The site on this DUF2513 domain-containing protein from Lachnospiraceae poses a mixed chemical problem. Hydrophobic side chains sit among loops rich in aspartate and glutamate, with an arginine close by, so a binder has to cover a greasy patch while accommodating the charges around it.

The target sequence is: MKLNLDTIRTLLLYLEENLTVSEDGFDEIDYTQISEDTNIAIPETINTLKVLDEAGFIQTIGNYGDNSIDELSVFRITYDGYQFIDSIRPMPRWKKILKVIAIVGSSSLNVVSPIASQLLSSEISEAIGRLSKNN

The starting design, an 80-residue helical minibinder, is: VIEEELERLVYLVRNSSPREAFEYLREAAGYYRYARRLYRASGSEAAERLFKRVRRIFFLAAHAAYRRDPALFREFKRLL

Predicted complex (target, then binder):
Amino acid sequence: MKLNLDTIRTLLLYLEENLTVSEDGFDEIDYTQISEDTNIAIPETINTLKVLDEAGFIQTIGNYGDNSIDELSVFRITYDGYQFIDSIRPMPRWKKILKVIAIVGSSSLNVVSPIASQLLSSEISEAIGRLSKNN
Amino acid sequence: VIEEELERLVYLVRNSSPREAFEYLREAAGYYRYARRLYRASGSEAAERLFKRVRRIFFLAAHAAYRRDPALFREFKRLL
């Protein structure tokens, strides 16, 4: 199954909004709830969650005995995950990232991060320049 | 009672070596899957409440195991 970058962004933003922290620990969300709430098909949800876990952006637990694919729950977004979410959250930047991805012909997460960083650096420089003028 | 045994396992995960914590988490996963099977079989409100509480306690153990040794935890879940 090919990786869909829009699905990556959708699932990460969903998890950021819906994973909670309490005095007793963290809540968890299973893949069926994620699929239902995002309206993304179950096979694509599972594949995307596994990719995000392998990339180190989230932590999941699954494969407890009888059926490995029936149990897949997300219980944490990692530090690297939060940094990545911040880099891809603004829709205008995301659209620019996707345009560059289309030009270079790669959909790897390893390519997305450097593109996002470069665009963010340009935006920071522009914002600093604006603040200096408006002062 | 399953809940009491799970609470003991959470304590052991927090207070044992990282490798021992993995074995306690695996034991806790057994209780979690058992409660899930009971809920799937009956669909009763009582089984649902038990499953939801057991699930919460199990993921407290999972969080504890992860915090103790994130790298070992990632390796551990390949053995499940």
């Amino acid at each position: 199954m090919k990786l869909n970058l829009d699905t990556i962004r959708t699932l990460l933003l969903y998890l950021e909004e819906n994973l909670t922290v309490s005095e007793d620990g963290f809540d968890e969300i299973d893949y069926t709830q994620i699929s239902e709430d995002t309206n993304i098909a179950i096979p694509e949800t599972i594949n995307t969650l596994k990719v995000l876990d392998e990339a180190g952006f989230i932590q999941t637990i699954g494969n407890y005995g009888d059926n490995s694919i029936d149990e897949l729950s997300v219980f944490r977004i990692t530090y690297d995950g939060y940094q990545f979410i911040d880099s891809i959250r603004p829709m205008p930047r995301w659209k620019k990232i996707l345009k560059v991805i289309a030009i270079v012909g790669s959909s790897s997460l390893n390519v997305v991060s450097p593109i996002a960083s470069q665009l963010l650096s340009s935006e920071i420089s522009e914002a600093i320049g604006r603040l200096s003028k408006n002062n | 009672v399953i809940e009491e045994e799970l609470e003991r396992l959470v304590y052991l995960v927090r207070n044992s070596s990282p490798r021992e914590a993995f074995e306690y988490l695996r034991e806790a996963a057994g209780y979690y899957r058992y409660a899930r099977r009971l809920y799937r079989a009956s669909g009763s409100e009582a089984a649902e409440r038990l499953f939801k509480r057991v699930r919460r306690i199990f993921f407290l153990a999972a969080h504890a195991a992860y915090r103790r040794d994130p790298a070992l935890f990632r390796e551990f879940k390949r053995l499940l």

All structures and effects on binding here are computed, so they are presumably reasonable guesses rather than measurements.

At the start, binder F58, F59 and F73 gather around the target's I61 and F75. Binder R36, R55, R56 and K77 pair with the target's E71, E28, D24 and D53, respectively. Every change below is made on the binder, and each variant is compared with the working design, the best so far.

The sequence containing A47D and R67E is predicted to bind more tightly. R67, on helix 3, holds a positive charge near the target's R76, whereas E67 forms a salt bridge with it. Position 47 has no steady contact either way. Replacing repulsion with attraction is the likely explanation, though the changes are not tested separately. Both enter the working design.

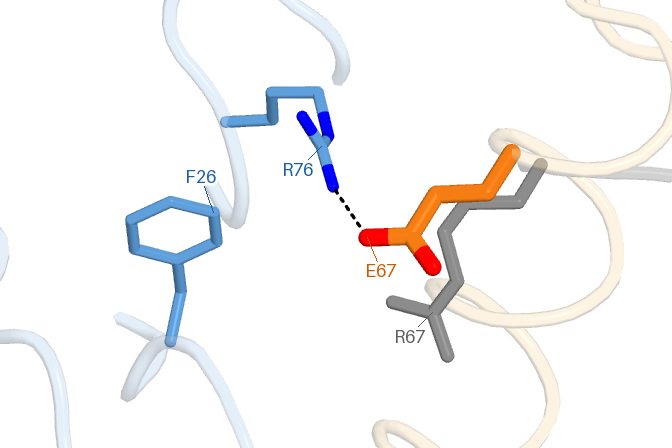
R67E beside target F26 and R76, with the old side chain gray, the new one orange and target residues blue. Only one of the repeated predictions is pictured each time, with dashes for its possible hydrogen bonds; only those that persist from model to model count as bonds in the text.

With R55E and E67V, predicted affinity drops sharply, and no reliable bound structure emerges. R55 pairs with the target's E28, so glutamate there would face a like charge. Valine at 67 cannot keep the bridge to target R76.

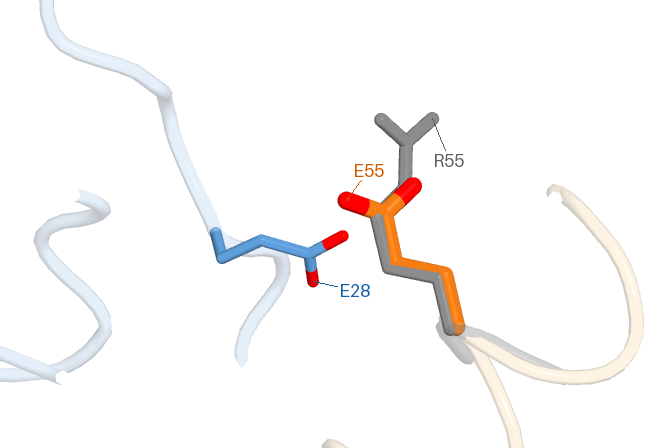
R55E near target E28, overlaid on the earlier pose.

With F58W and H63D in place, predicted binding falls steeply, leaving the placement uncertain. F58 rests against the target's I61, where tryptophan may be too bulky. H63 touches target F75 and hydrogen-bonds to its backbone and to target R76, and aspartate may be costly to bury there.

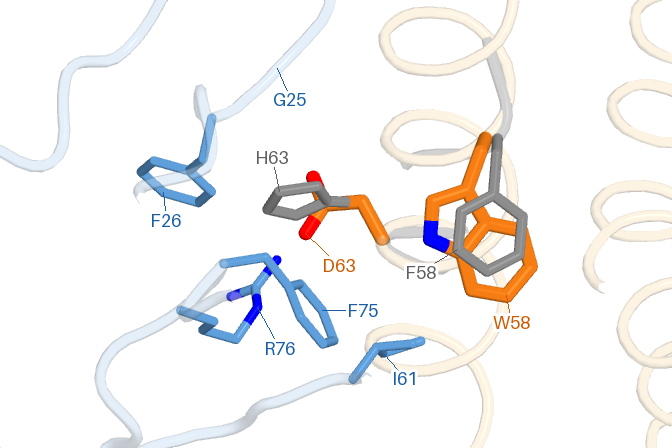
F58W and H63D near target I61, F75 and R76, overlaid on the earlier pose.

The sequence containing H63K and K77L is expected to bind far more loosely and has no trustworthy pose. Lysine at 63 would bring positive charge toward the target's R76. K77, on helix 4, bridges to target D53 and hydrogen-bonds to target Q59 and the T60 backbone, which a leucine side chain cannot do.

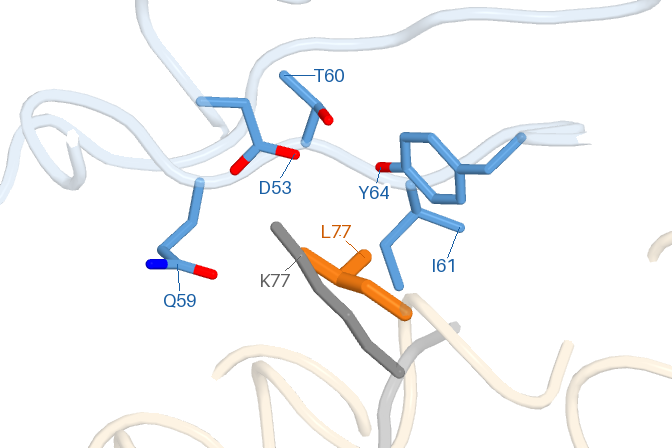
K77L near target D53, Q59 and T60, overlaid on the earlier pose.

With Y32R, R55K and H63N, predicted affinity roughly matches the working design. On helix 2, R32 replaces tyrosine's hydrogen bond to the target's E71 with a salt bridge, and K55 still pairs with target E28. N63 loses the backbone bond to target F75, but touches target F26 and F75 and bonds to target R76. The exchanges appear to balance, and none is kept.

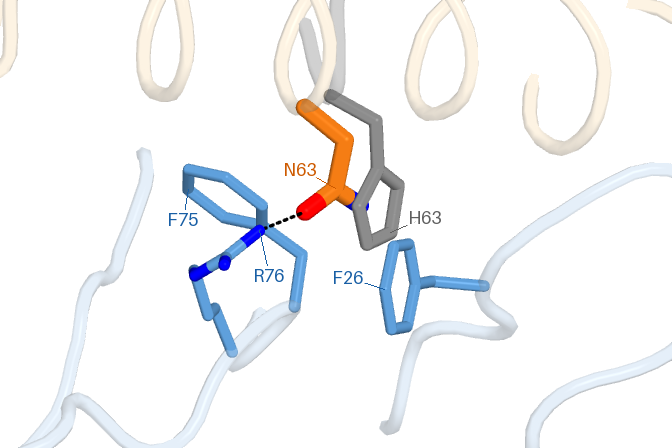
H63N beside target F26, F75 and R76.

With L60F and Y66R in place, predicted binding falls greatly, and the complex is unresolved. Y66 lies against the target's Q59 and R76, so arginine there may be repelled. L60 has no steady contact, leaving the effect of phenylalanine unclear.

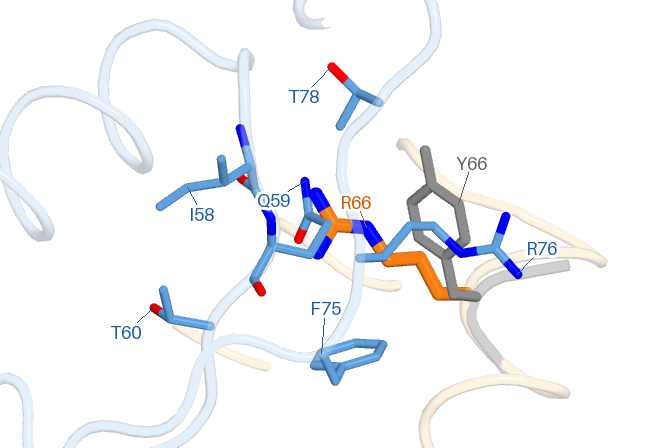
Y66R near target Q59 and R76, overlaid on the earlier pose.

The sequence containing F59N, L60H and K77Q is predicted to bind much more loosely, with no dependable placement. F59 nestles among the target's E28, I61, S73 and F75, a space that small, polar asparagine would probably fill poorly. Glutamine at 77 gives up the charge facing target D53. The part played by H60 cannot be separated out.

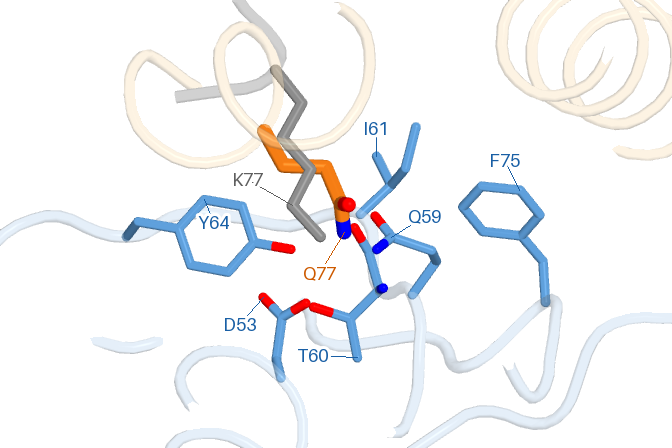
K77Q near target D53, Q59 and T60, overlaid on the earlier pose.

With R56Y, Y66F and E67D, computed affinity is about level. R56 only grazes the target's S22 and D24 in the working design, while Y56 hydrogen-bonds to the backbone of target D24 and G25. F66 keeps the contacts with target Q59 and R76, suggesting that the hydroxyl is dispensable, and D67 keeps the salt bridge. The working design stays as it is.

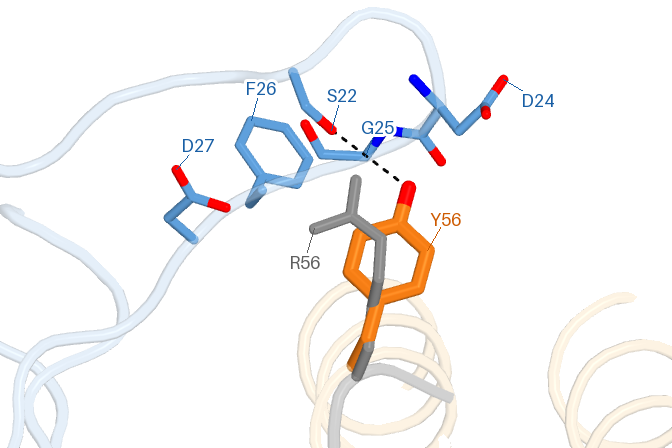
R56Y beside target S22, D24 and G25.

With Y32L and A62Y in place, predicted binding falls sharply, without a convincing pose. Leucine cannot reproduce Y32's hydrogen bond to the target's E71. A62 sits directly against target F75, where there may be no room for a tyrosine ring.

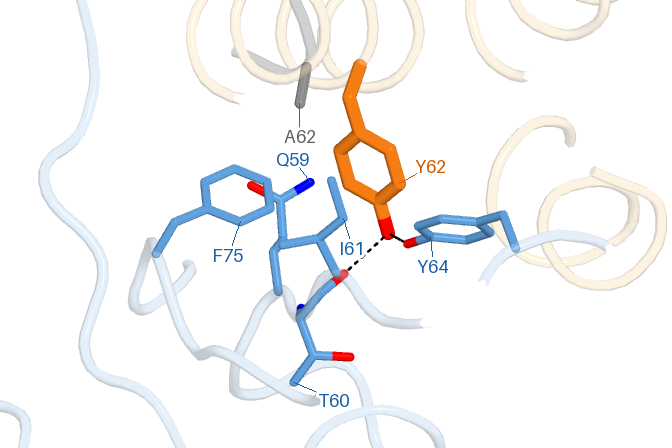
A62Y near target I61 and F75.

The sequence containing L60Y and L80A is expected to bind more loosely, and its placement is uncertain. L60 has no steady partner and terminal L80 only brushes the target's I61, so the known contacts do not explain the loss.

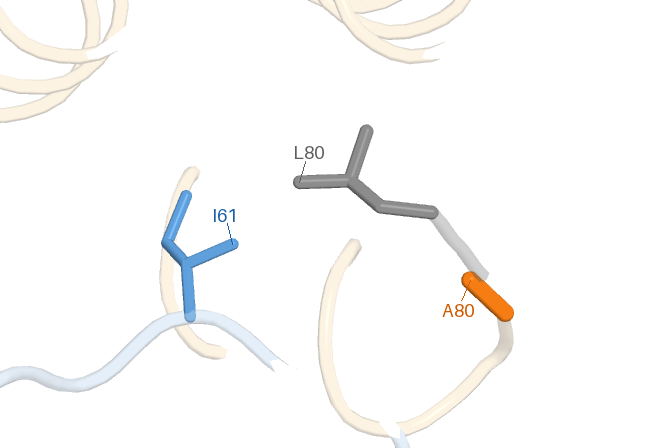
L80A near target I61, overlaid on the earlier pose.

With R56E, Y66G and R74T, predicted affinity decreases greatly, and no clear complex forms in the model. E56 would put an acid near the target's D24. Glycine removes the ring lying against target Q59 and R76 and may loosen helix 3, while threonine shortens the side chain that reaches target Q59 from position 74.

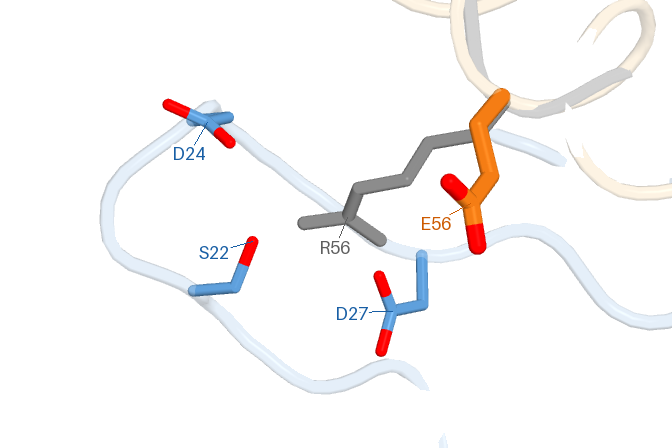
R56E near target S22, D24 and D27, overlaid on the earlier pose.

With R36L, L60H and H63N in place, predicted binding rises markedly. Unlike L60, H60 engages the target's D24, G25 and F26, hydrogen-bonding to the backbone of D24 and to D27 in the same loop. L36 gives up a salt bridge with target E71 but rests against it and target N63. Binder N63 touches target F26 and F75 and bonds to target R76. Elsewhere, binder R14 gains a hydrogen bond to the target's D24 backbone, F51 meets target E71, and R55 reaches target D30. Anchoring the acidic loop is a plausible source of the gain, but no change is isolated, and both H60 and N63 have appeared in variants that did not improve. All three enter the working design.

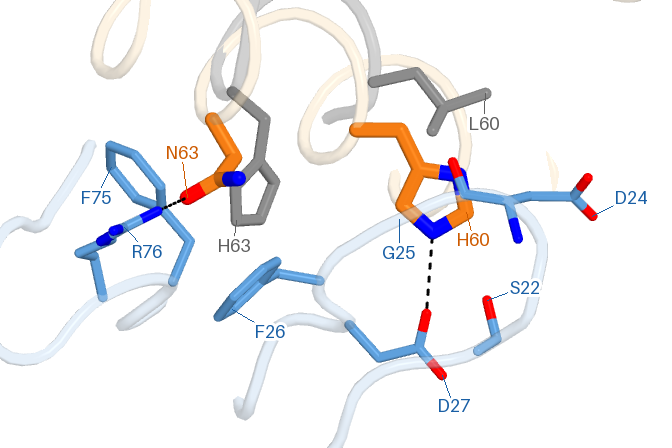
L60H and H63N beside target D24, G25, F26, D27, F75 and R76.

The sequence containing F59Y and E67R is predicted to bind far more loosely and lacks a reliable pose. Tyrosine adds a hydroxyl that may not fit beside the target's I61 and F75, and R67 restores the like charge next to target R76.

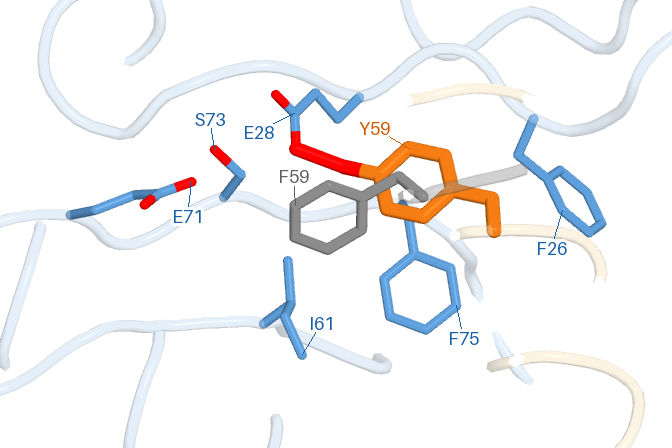
F59Y among target E28, I61, S73 and F75.

With F59M, N63V and Y66E, computed affinity is much lower, and the binder shifts. M59 keeps the target's I61 and F75 and meets F26, but loses target E28 and S73. V63 cannot hydrogen-bond to target R76, although E66 forms a salt bridge with it. Binder R14 and Y32 also lose their hydrogen bonds. The new bridge apparently cannot make up for the altered fit.

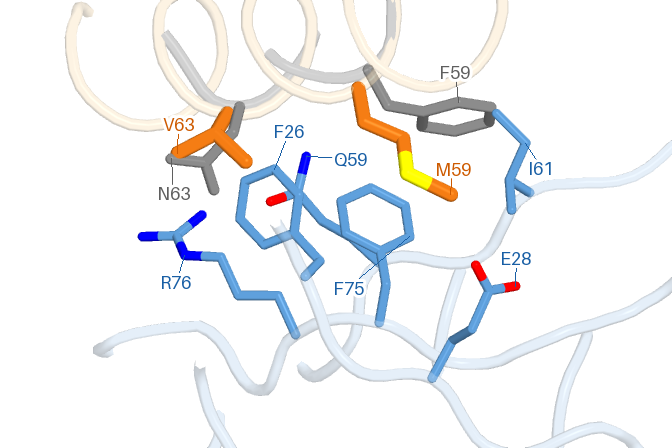
F59M and N63V near target F26, I61, F75 and R76, with the old binder overlaid on the new pose.

With R55K and R56M in place, predicted binding falls steeply. In the working design, R55 bridges to the target's E28, D30 and E71, and R56 to target D27 and E28. K55 loses the E28 bridge, M56 has no steady contact, and H60 no longer bonds to target D27. A weaker hold on the acidic loop is the likely cause.

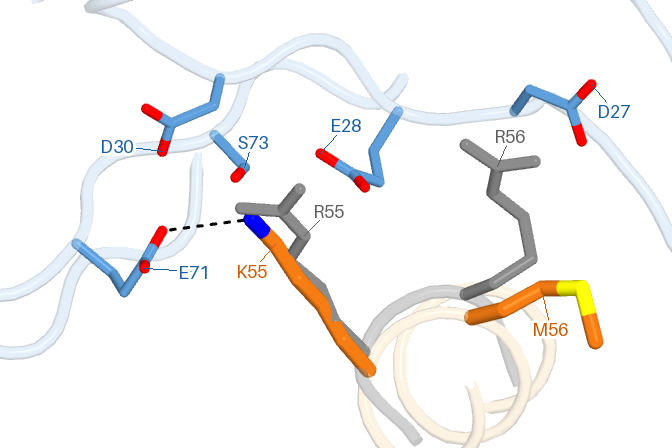
R55K and R56M near target D27, E28, D30 and E71.

The sequence containing Y32R, R55K and H60R is expected to bind much more loosely. R32 and K55 both pair with the target's E71, but the bridges from 55 to target E28 and D30 are gone. R60 touches target D24 without histidine's hydrogen bonds. Y32R and R55K were tolerated in an earlier combination, which casts suspicion on H60R, though the background has since changed.

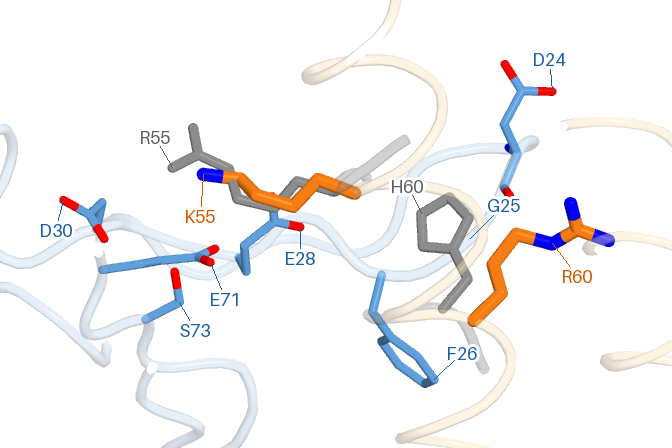
R55K and H60R near target D24, F26, E28, D30 and E71.

With R14K, Y32N and F51M, predicted affinity decreases greatly. K14, on helix 1, loses the bond to the target's D24 backbone. N32 still hydrogen-bonds to target E71, but neither it nor M51 lies against that residue as the rings did, and L36 also loses contact. These peripheral contacts seem to matter collectively.

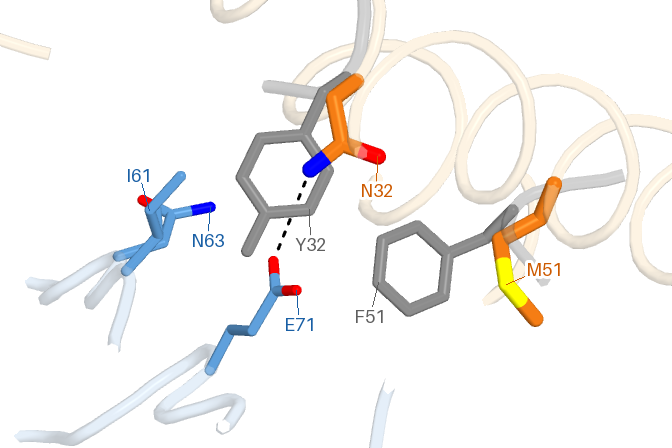
Y32N and F51M near target I61, N63 and E71.

With L36H, F59N and K77S in place, predicted binding falls sharply, and the binder cannot be placed reliably. Histidine alters the contact with the target's N63 and E71, asparagine removes the ring against target I61 and F75, and serine lacks the reach and charge to pair with target D53. Any of these could contribute.

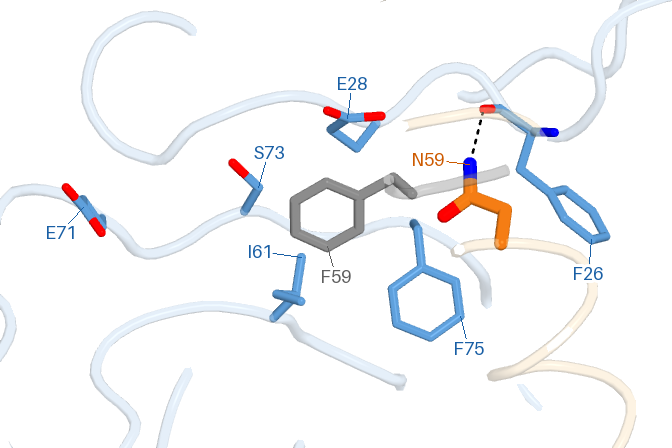
F59N among target E28, I61, S73 and F75.

The best design overall carries R36L, A47D, L60H, H63N and R67E. It is predicted to bind far more tightly than the start, and its interface is modelled with confidence.

Its sequence is: VIEEELERLVYLVRNSSPREAFEYLREAAGYYRYALRLYRASGSEADERLFKRVRRIFFHAANAAYERDPALFREFKRLL

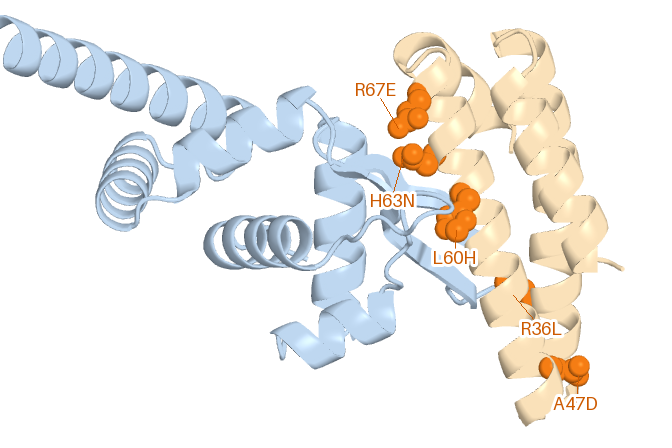
The final complex, with the target pale blue, the binder pale orange and side chains that differ from the start as orange spheres.

The predictions favor a hydrophobic center over the target's I61 and F75, built from binder F58, F59, F73 and a small A62. Around it, they favor R55 and R56 against the target's acidic loop, H60 and R14 bonding to that loop's backbone, and K77 facing target D53. Target R76 is suited by an acid at 67, an aromatic ring at 66 and a neutral hydrogen-bonding residue at 63, while Y32, L36 and F51 enclose target E71.

The models disfavor variants that replace F59 or K77, enlarge A62, put acids at 55 or 56, or bring positive charge toward target R76. Because these changes always come in combination, the overall pattern is better supported than the role of any single residue.